Biochemist: The target is a PTS EIIB type-2 domain-containing protein from Helcococcus.

Target sequence: MKVLVCCANGAGTSMFMAQKVKQALKDLNIEAEVKHTSLSEGKNTSRNYDLVVCSTAFEKNFEDVKKLGVKVIGIRNILSVDEIKMKASEAGL

Starting minibinder: PSEDVRDYVRQAQRLADAAARIAAGGSEDDDETEMIESVDFQGMSIAQVVSSLRADIRIALELDAS

This is the structural model for those sequences.
């Protein structure tokens, strides 16, 4: 499973979120390749991924991507493994 | 700014402040310090991490204002 984690500049909070996403998916027994990038690059490359993860602050930036059928989840507490696990389960992972 | 952006900025600021304290030679045992020390920055210095987090905040605020 390929996962993309996005923040505004690609090398800020998404580095921390990507680590938490890796832990959350490992806890769910899901094998995943997790990468991080900017919002701009993420929107351009999101269709190459099974899941996009971002802060709820940026969820609206991916509405067009969602319309293409890409799964996008927004995390409010960006360092919360528990929230990531809950949102992933709600999305059918 | 929207509530979601305010929440994001607060979280990013806490991480940036913790990284700045470490870069200045500070030593604290808090959750943010442990987070900073546990993440692989793949060759970035702590000062670069601070700059990156601050850039993240600035861009998030600019997107919300547009």
């Amino acid at each position: 499973m390929k996962v993309l984690v996005c923040c505004a500049n690609g090398a800020g909070t998404s580095m921390f979120m990507a680590q938490k996403v890796k832990q959350a998916l490992k806890d769910l027994n899901i094998e995943a390749e997790v990468k991080h990038t900017s919002l701009s690059e993420g929107k351009n490359t999101s269709r190459n991924y099974d899941l996009v993860v971002c802060s709820t602050a940026f969820e609206k930036n991916f509405e067009d991507v969602k319309k293409l059928g890409v799964k996008v989840i927004g995390i409010r507490n960006i360092l919360s493994v528990d929230e990531i696990k809950m949102k992933a389960s709600e999305a059918g992972l | 700014p929207s509530e979601d952006v305010r929440d994001y900025v607060r979280q990013a600021q806490r991480l940036a402040d913790a990284a700045a304290r470490i870069a200045a030679g500070g030593s604290e045992d808090d959750d943010e310090t442990e987070m900073i020390e546990s993440v692989d920055f793949q060759g970035m210095s702590i000062a670069q991490v601070v700059s990156s987090l601050r850039a993240d905040i600035r861009i998030a605020l600019e997107l919300d204002a547009s």

Structural biologist: All the structures and binding outcomes here are computed predictions, not laboratory measurements.

Biochemist: What happens with S38D, D56M and I59L in the binder?

Structural biologist: D56 sits against the target's C7, A8, N9 and G12 and hydrogen-bonds to A8 and T13. I59 touches target A8 and N9, and S38 grazes target Q19. The variant is predicted to weaken binding. M56 still fits there but makes no hydrogen bonds, a plausible cause, though the edits aren't separated.

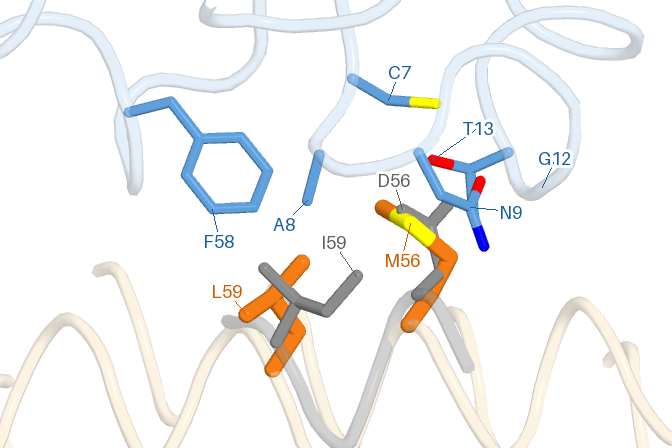
D56M and I59L near target A8, N9 and T13, with old side chains gray, new ones orange and target residues blue. These views use one predicted model apiece and draw its polar contacts as dashes; the discussion ignores those that don't recur across predictions.

Biochemist: What about L15H, M35I and D56N?

Structural biologist: L15 touches target F16 and L79, M35 touches target F16 and K20, and D56 holds the target's A8 loop. The calculation strongly disfavors this variant and gives it no reliable placement. Disturbing the hydrophobic contacts while removing the aspartate's charge may be too much at once.

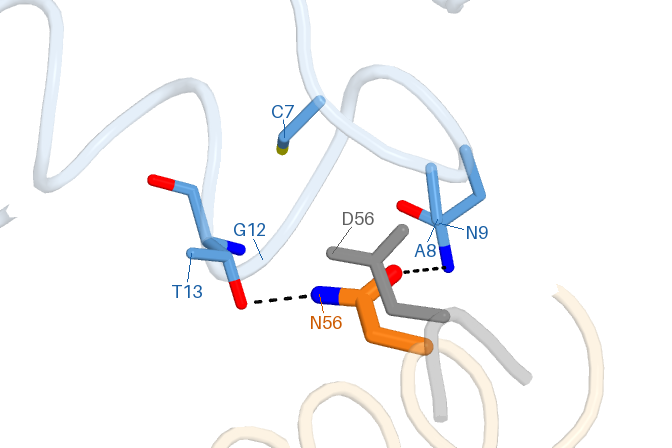
D56N with target C7, A8, N9, G12 and T13.

Biochemist: And D7E alone?

Structural biologist: D7, in the binder's first helix, forms a salt bridge with target R76. The edit is predicted to be harmless, but isn't kept. E7 rests against R76 while binder D4 takes over the salt bridge, which probably evens things out.

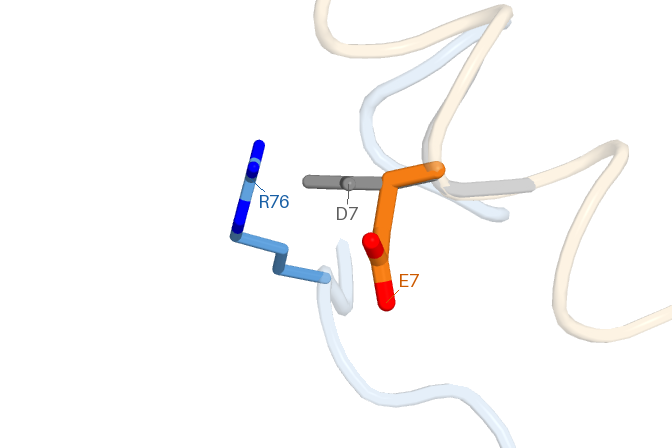
D7E beside target R76.

Biochemist: How do L15T, L53Y and D56N fare?

Structural biologist: L15 and L53 both touch target F16, and L53 also meets target G12 and T13, next to the binder's D56. Together the edits are predicted to be harmful. T15 loses steady contact, Y53 keeps target T13 and F16, and N56 hydrogen-bonds to target N9 and T13 but no longer A8. A neutral amide may suit those backbone NH groups less well than a carboxylate.

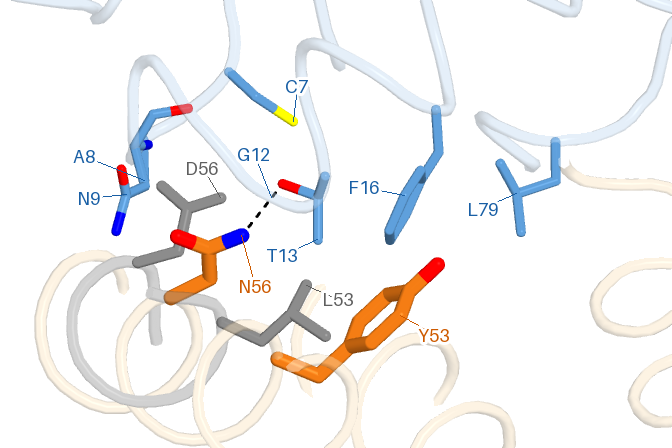
D56N and L53Y near target N9, T13 and F16.

Biochemist: What do Y8E, D40G and L63A do?

Structural biologist: Y8 lies among target S55, A57, F58 and I78 and hydrogen-bonds to T13. D40 only brushes target Q19, and L63 target L39 and F58. Binding is predicted to weaken, and the binder's position becomes uncertain. I suspect the charge put in place of a well-packed ring, although glycine could also loosen the second helix.

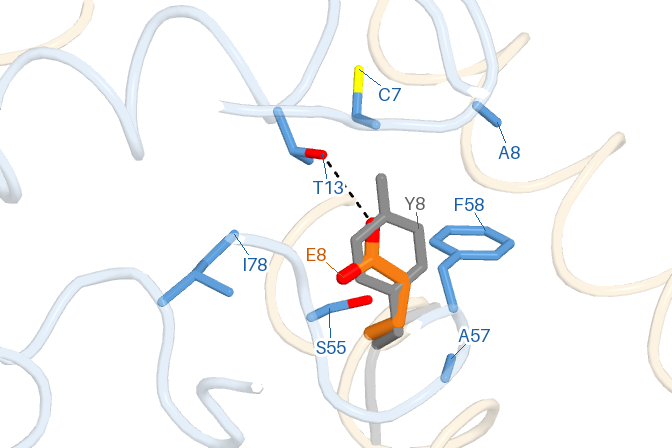
Y8E with target T13, S55, A57, F58 and I78.

Biochemist: What about V49I, S52A and L61E?

Structural biologist: All are in the third helix. S52 hydrogen-bonds to target N9, A11 and G12, V49 grazes target F16, and L61 has no lasting contact. The prediction is essentially unchanged, so the starting design stays. A52 keeps a backbone bond to target N9 and touches A11, while I49 settles against target F16. Either the serine hydroxyl is dispensable or the added packing offsets its loss.

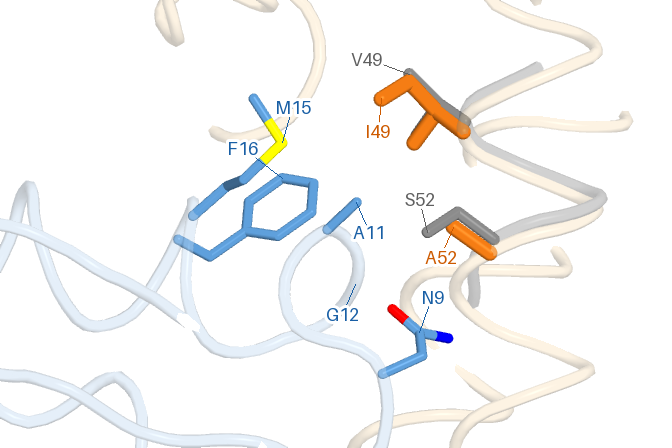
S52A and V49I near target N9, A11 and F16.

Biochemist: And Y8S, A12L and S52T?

Structural biologist: Y8 fills the site between target T13, F58 and I78, A12 skims target T13, and S52 bonds to the target's N9 loop. This set is disfavored by the calculation. S8 makes only a hydrogen bond to target S55, L12 hardly reaches target I78, and T52 touches target G12. Again, the missing ring is a likely cost.

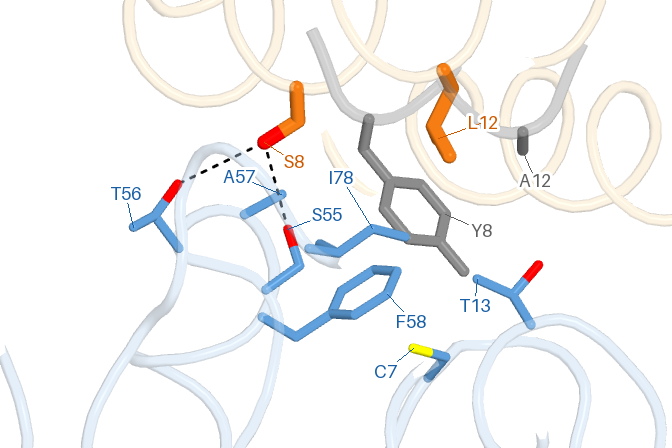
Y8S and A12L near target T13, S55, F58 and I78.

Biochemist: What comes of D40N, F41E and S51R?

Structural biologist: F41, in the second helix, rests on target M15 and F16. D40 grazes target Q19, and S51 has no stable contact. The variant is predicted to strengthen binding and becomes the working design. None of the new side chains holds on to the target. Binder Q42 picks up target M15, but other packing is lost, so the contacts don't explain the gain.

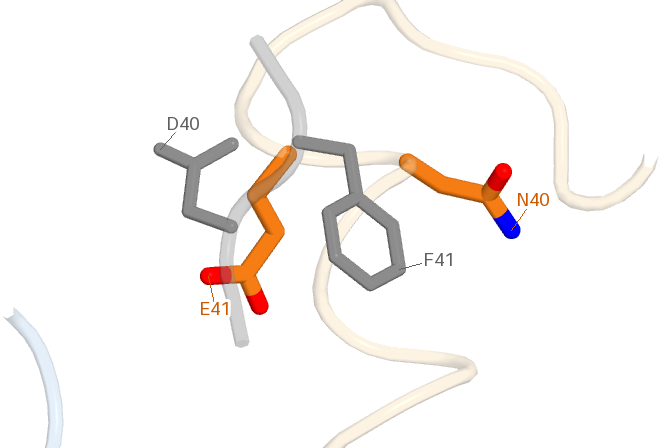
F41E and D40N, with the old binder laid onto the new pose and no target residue near enough to draw.

Biochemist: How about E32I and V39I?

Structural biologist: In the same helix, V39 touches target M15 and F16, while E32 has no regular partner. The pair is predicted to be helpful, and both are carried forward. I39 keeps those contacts and I32 stays out of the interface. Binder L15 regains target F16, and binder D31 forms a salt bridge with target K20. The larger isoleucine may fill this hydrophobic patch better, but either edit could be responsible.

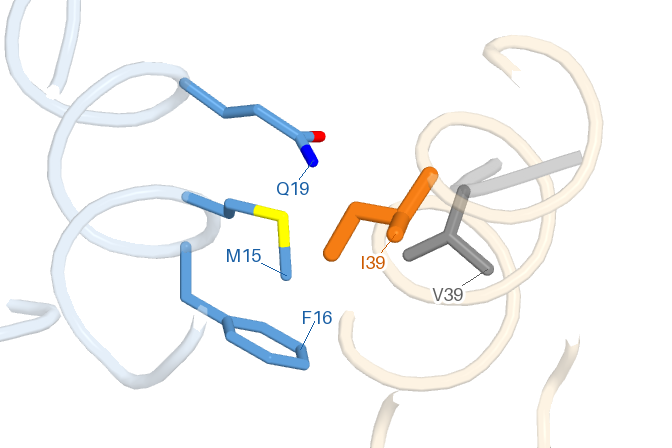
V39I near target M15, F16 and Q19.

Biochemist: What do V5Y and Y8W give?

Structural biologist: V5 now just brushes target A57, and Y8 occupies its site with a hydrogen bond to target T13. The calculation is indifferent, and neither edit is kept. W8 retains the tyrosine's packing without that bond, and Y5 lies on target A57 and F58. This suggests that the ring matters more than the hydroxyl at position 8.

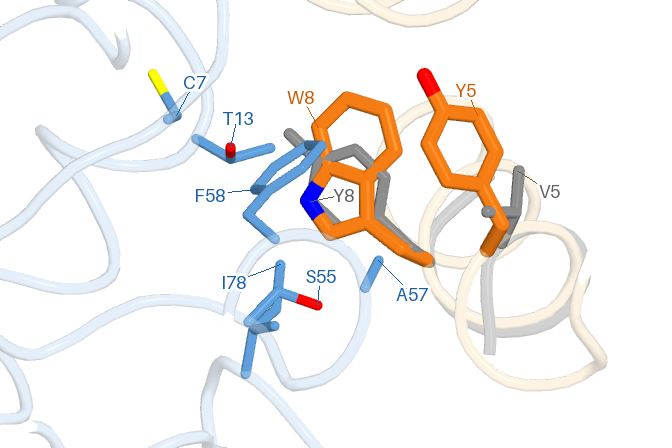
Y8W and V5Y near target T13, A57, F58 and I78.

Biochemist: And M35D, V49I and S52F?

Structural biologist: M35 spans target F16, Q19, K20 and L79, V49 touches target F16, and S52 bonds to target N9, A11 and G12. The edits are predicted to be harmless but aren't adopted. D35 keeps target F16 and takes the K20 salt bridge from binder D31. I49 stays on target F16, and F52 meets target A11. New binder contacts with target Q19 may balance the losses.

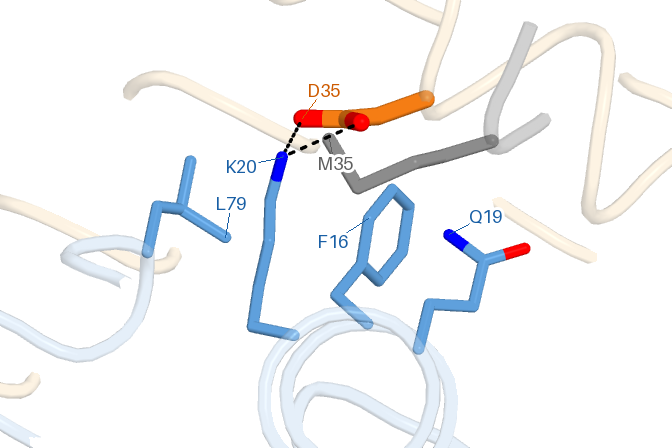
M35D near target F16, Q19, K20 and L79.

Biochemist: What about S52N by itself?

Structural biologist: S52 has those same hydrogen bonds to target N9, A11 and G12. The calculation favors asparagine, which joins the working design. N52 lies against target A11 and gives up the serine's side-chain bonds. The gain belongs to this edit, perhaps through a better fit to the loop, though the contacts offer no clear reason.

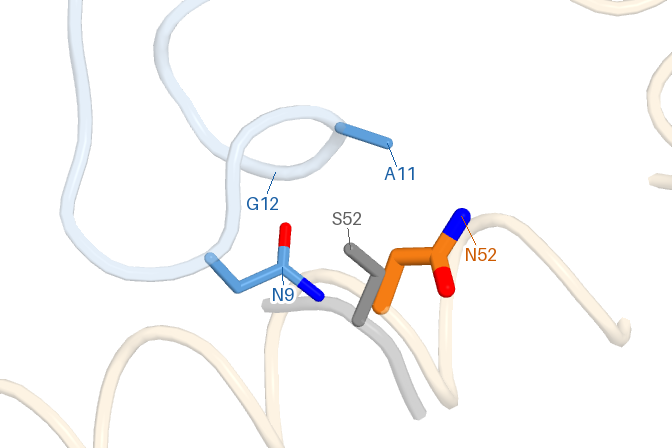
S52N beside target N9, A11 and G12.

Biochemist: How do V5A, D31L and L53S turn out?

Structural biologist: V5 grazes target A57, D31 pairs with target K20, and L53 covers target G12, T13 and F16. The variant is predicted to weaken binding greatly. A5 is still marginal, L31 loses the salt bridge, and S53 makes no dependable contact. Serine probably leaves a gap in the middle of the interface, with the lost charge pair adding to the cost.

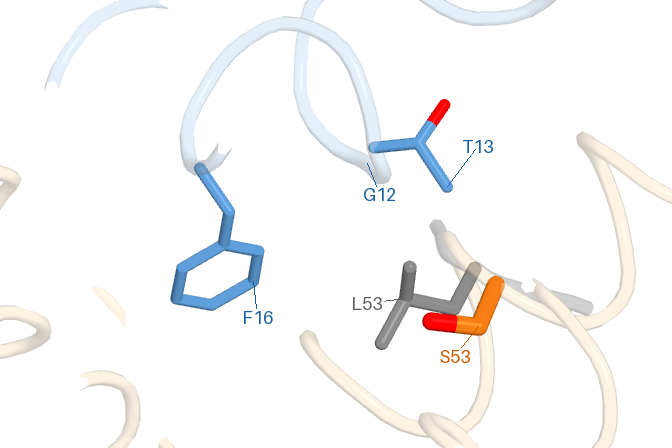
L53S near target G12, T13 and F16.

Biochemist: And L15A, I39L and I59V?

Structural biologist: L15 touches target F16 and L79, I39 target M15 and F16, and I59 target A8 and N9. This combination is predicted to be harmful. L39 and V59 keep their partners, but A15 no longer reaches target L79, and binder D4 and Y8 lose some packing. Smaller or differently branched side chains may fit less snugly.

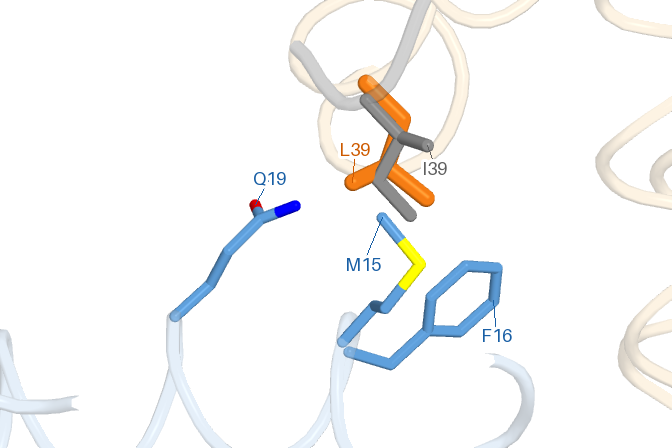
I39L near target M15, F16 and Q19.

Biochemist: What happens with D7E, V49I and I59R?

Structural biologist: D7 pairs with target R76, V49 touches target F16, and I59 sits on target A8 and N9. Binding is predicted to strengthen, and all three enter the working design. E7 rests on target R76 as binder D4 gains the salt bridge, I49 keeps target F16, and R59 touches target A8. D7E and V49I both appear in earlier neutral variants, which hints at arginine, but the background differs and nothing isolates it.

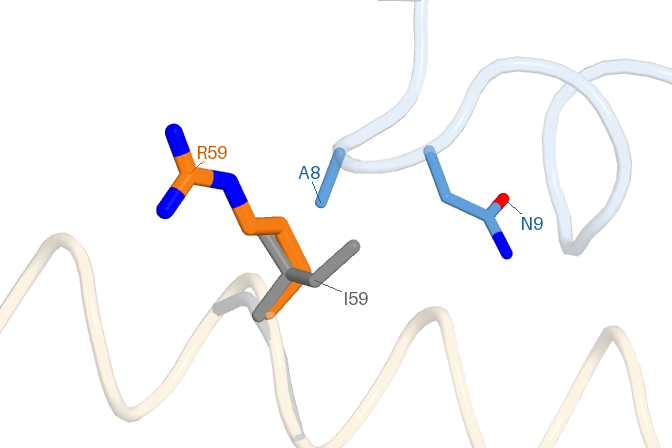
I59R beside target A8 and N9.

Biochemist: What about E34Y, M44L and A60W?

Structural biologist: E34 skims target Q19, M44 reaches from a binder loop to target M15, and A60 sits against target F58. The variant is predicted to be very harmful, with no trustworthy arrangement of the complex. Tryptophan may simply not fit where alanine does, though that is a guess.

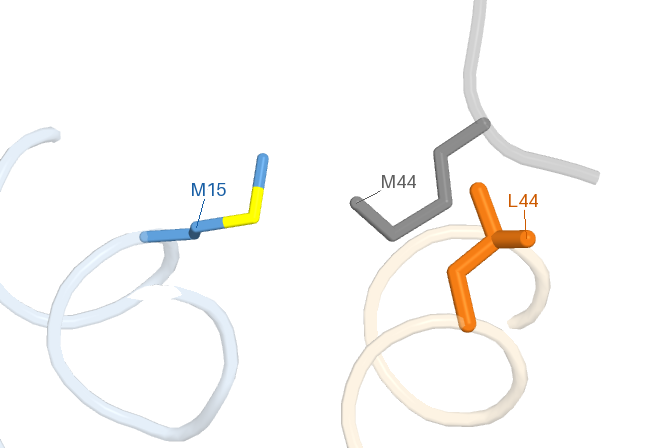
M44L near target M15, with the variant laid onto the earlier design's pose.

Biochemist: And D31P alone?

Structural biologist: D31 makes the second helix's salt bridge to target K20. Proline is disfavored by the calculation. It has no lasting target contact, and binder L15 slips off target L79. The cause could be the lost charge, proline's strain on a helix, or both.

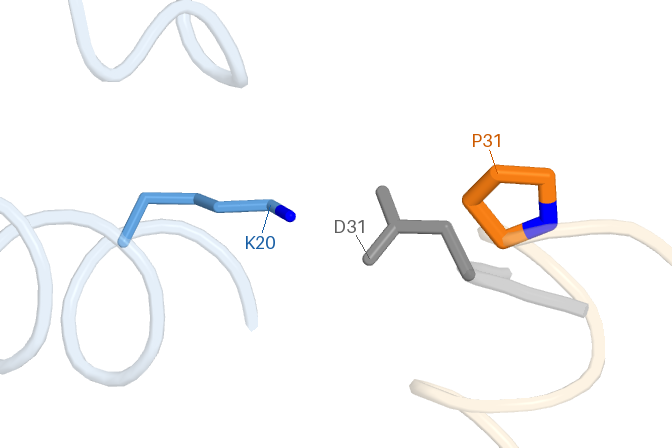
D31P beside target K20.

Biochemist: What does E7Y do?

Structural biologist: E7 lies against target R76. The edit is predicted to be neutral and is left out. Y7 rests on the same arginine, so position 7 seems not to need a charge, perhaps because binder D4 supplies one.

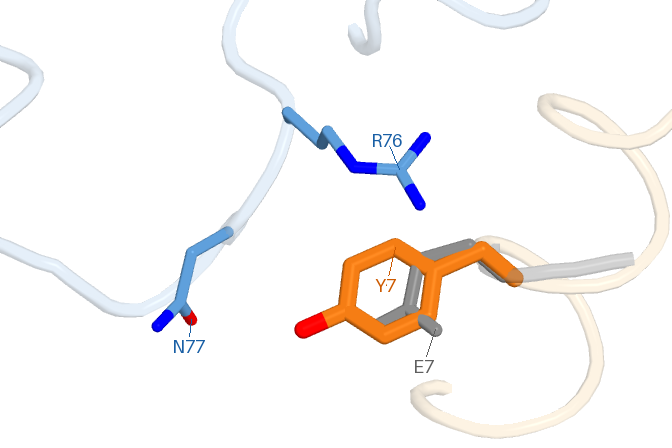
E7Y near target R76 and N77.

Biochemist: How about M35N and I36V?

Structural biologist: M35 reaches target F16, Q19, K20 and L79, and I36 touches target F16. The pair is predicted to weaken binding. Both new residues contact only F16. The loss of methionine's reach is a likely reason, since asparagine lacks the compensating salt bridge that aspartate makes here, though the smaller valine may contribute.

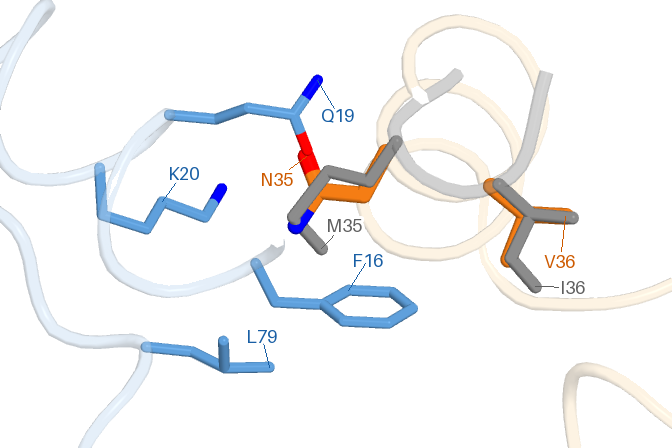
M35N and I36V near target F16, Q19, K20 and L79.

Biochemist: Which design comes out best overall?

Structural biologist: The working design carrying D7E, E32I, V39I, D40N, F41E, V49I, S51R, S52N and I59R. The calculation favors it by a wide margin over the start, and its interface is modelled with confidence.

Final sequence: PSEDVREYVRQAQRLADAAARIAAGGSEDDDITEMIESINEQGMSIAQIVRNLRADIRRALELDAS

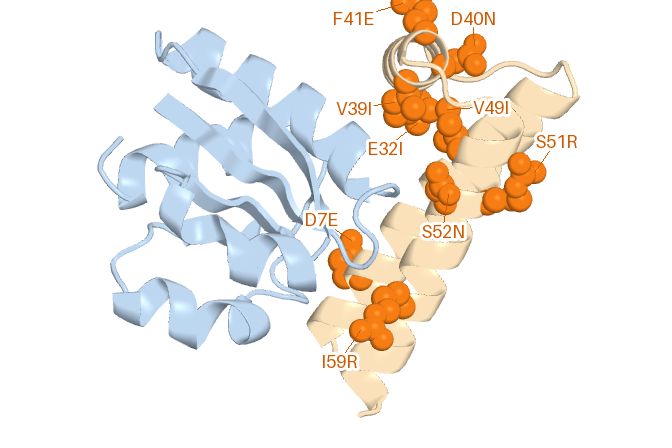
The whole final complex, with the target pale blue, the binder pale orange and side chains that differ from the start as orange spheres.

Biochemist: So what does this target want from a binder?

Structural biologist: At the target's stretch from C7 to T13, the predictions favor an aspartate at binder position 56 to hydrogen-bond with the backbone, a leucine packed alongside at 53, and asparagine over serine at 52. Between target T13, F58 and I78, they favor an aromatic ring at binder position 8.

Around target M15, F16 and L79, they favor sizeable hydrophobic side chains, supplied by binder L15, M35, I36, I39, M44 and I49. Acidic residues complete the modelled interface, with binder D31 facing target K20 and binder E3 and D4 facing target R76. Binder position 7 is tolerant.

The predictions argue against replacing the binder's D56, removing the ring at 8, putting small or polar residues at 15 or 53, and placing proline at 31. Bulk at 60 is also suspect. Apart from the proline, these warnings come from combined edits, so the blame on any one position is an inference.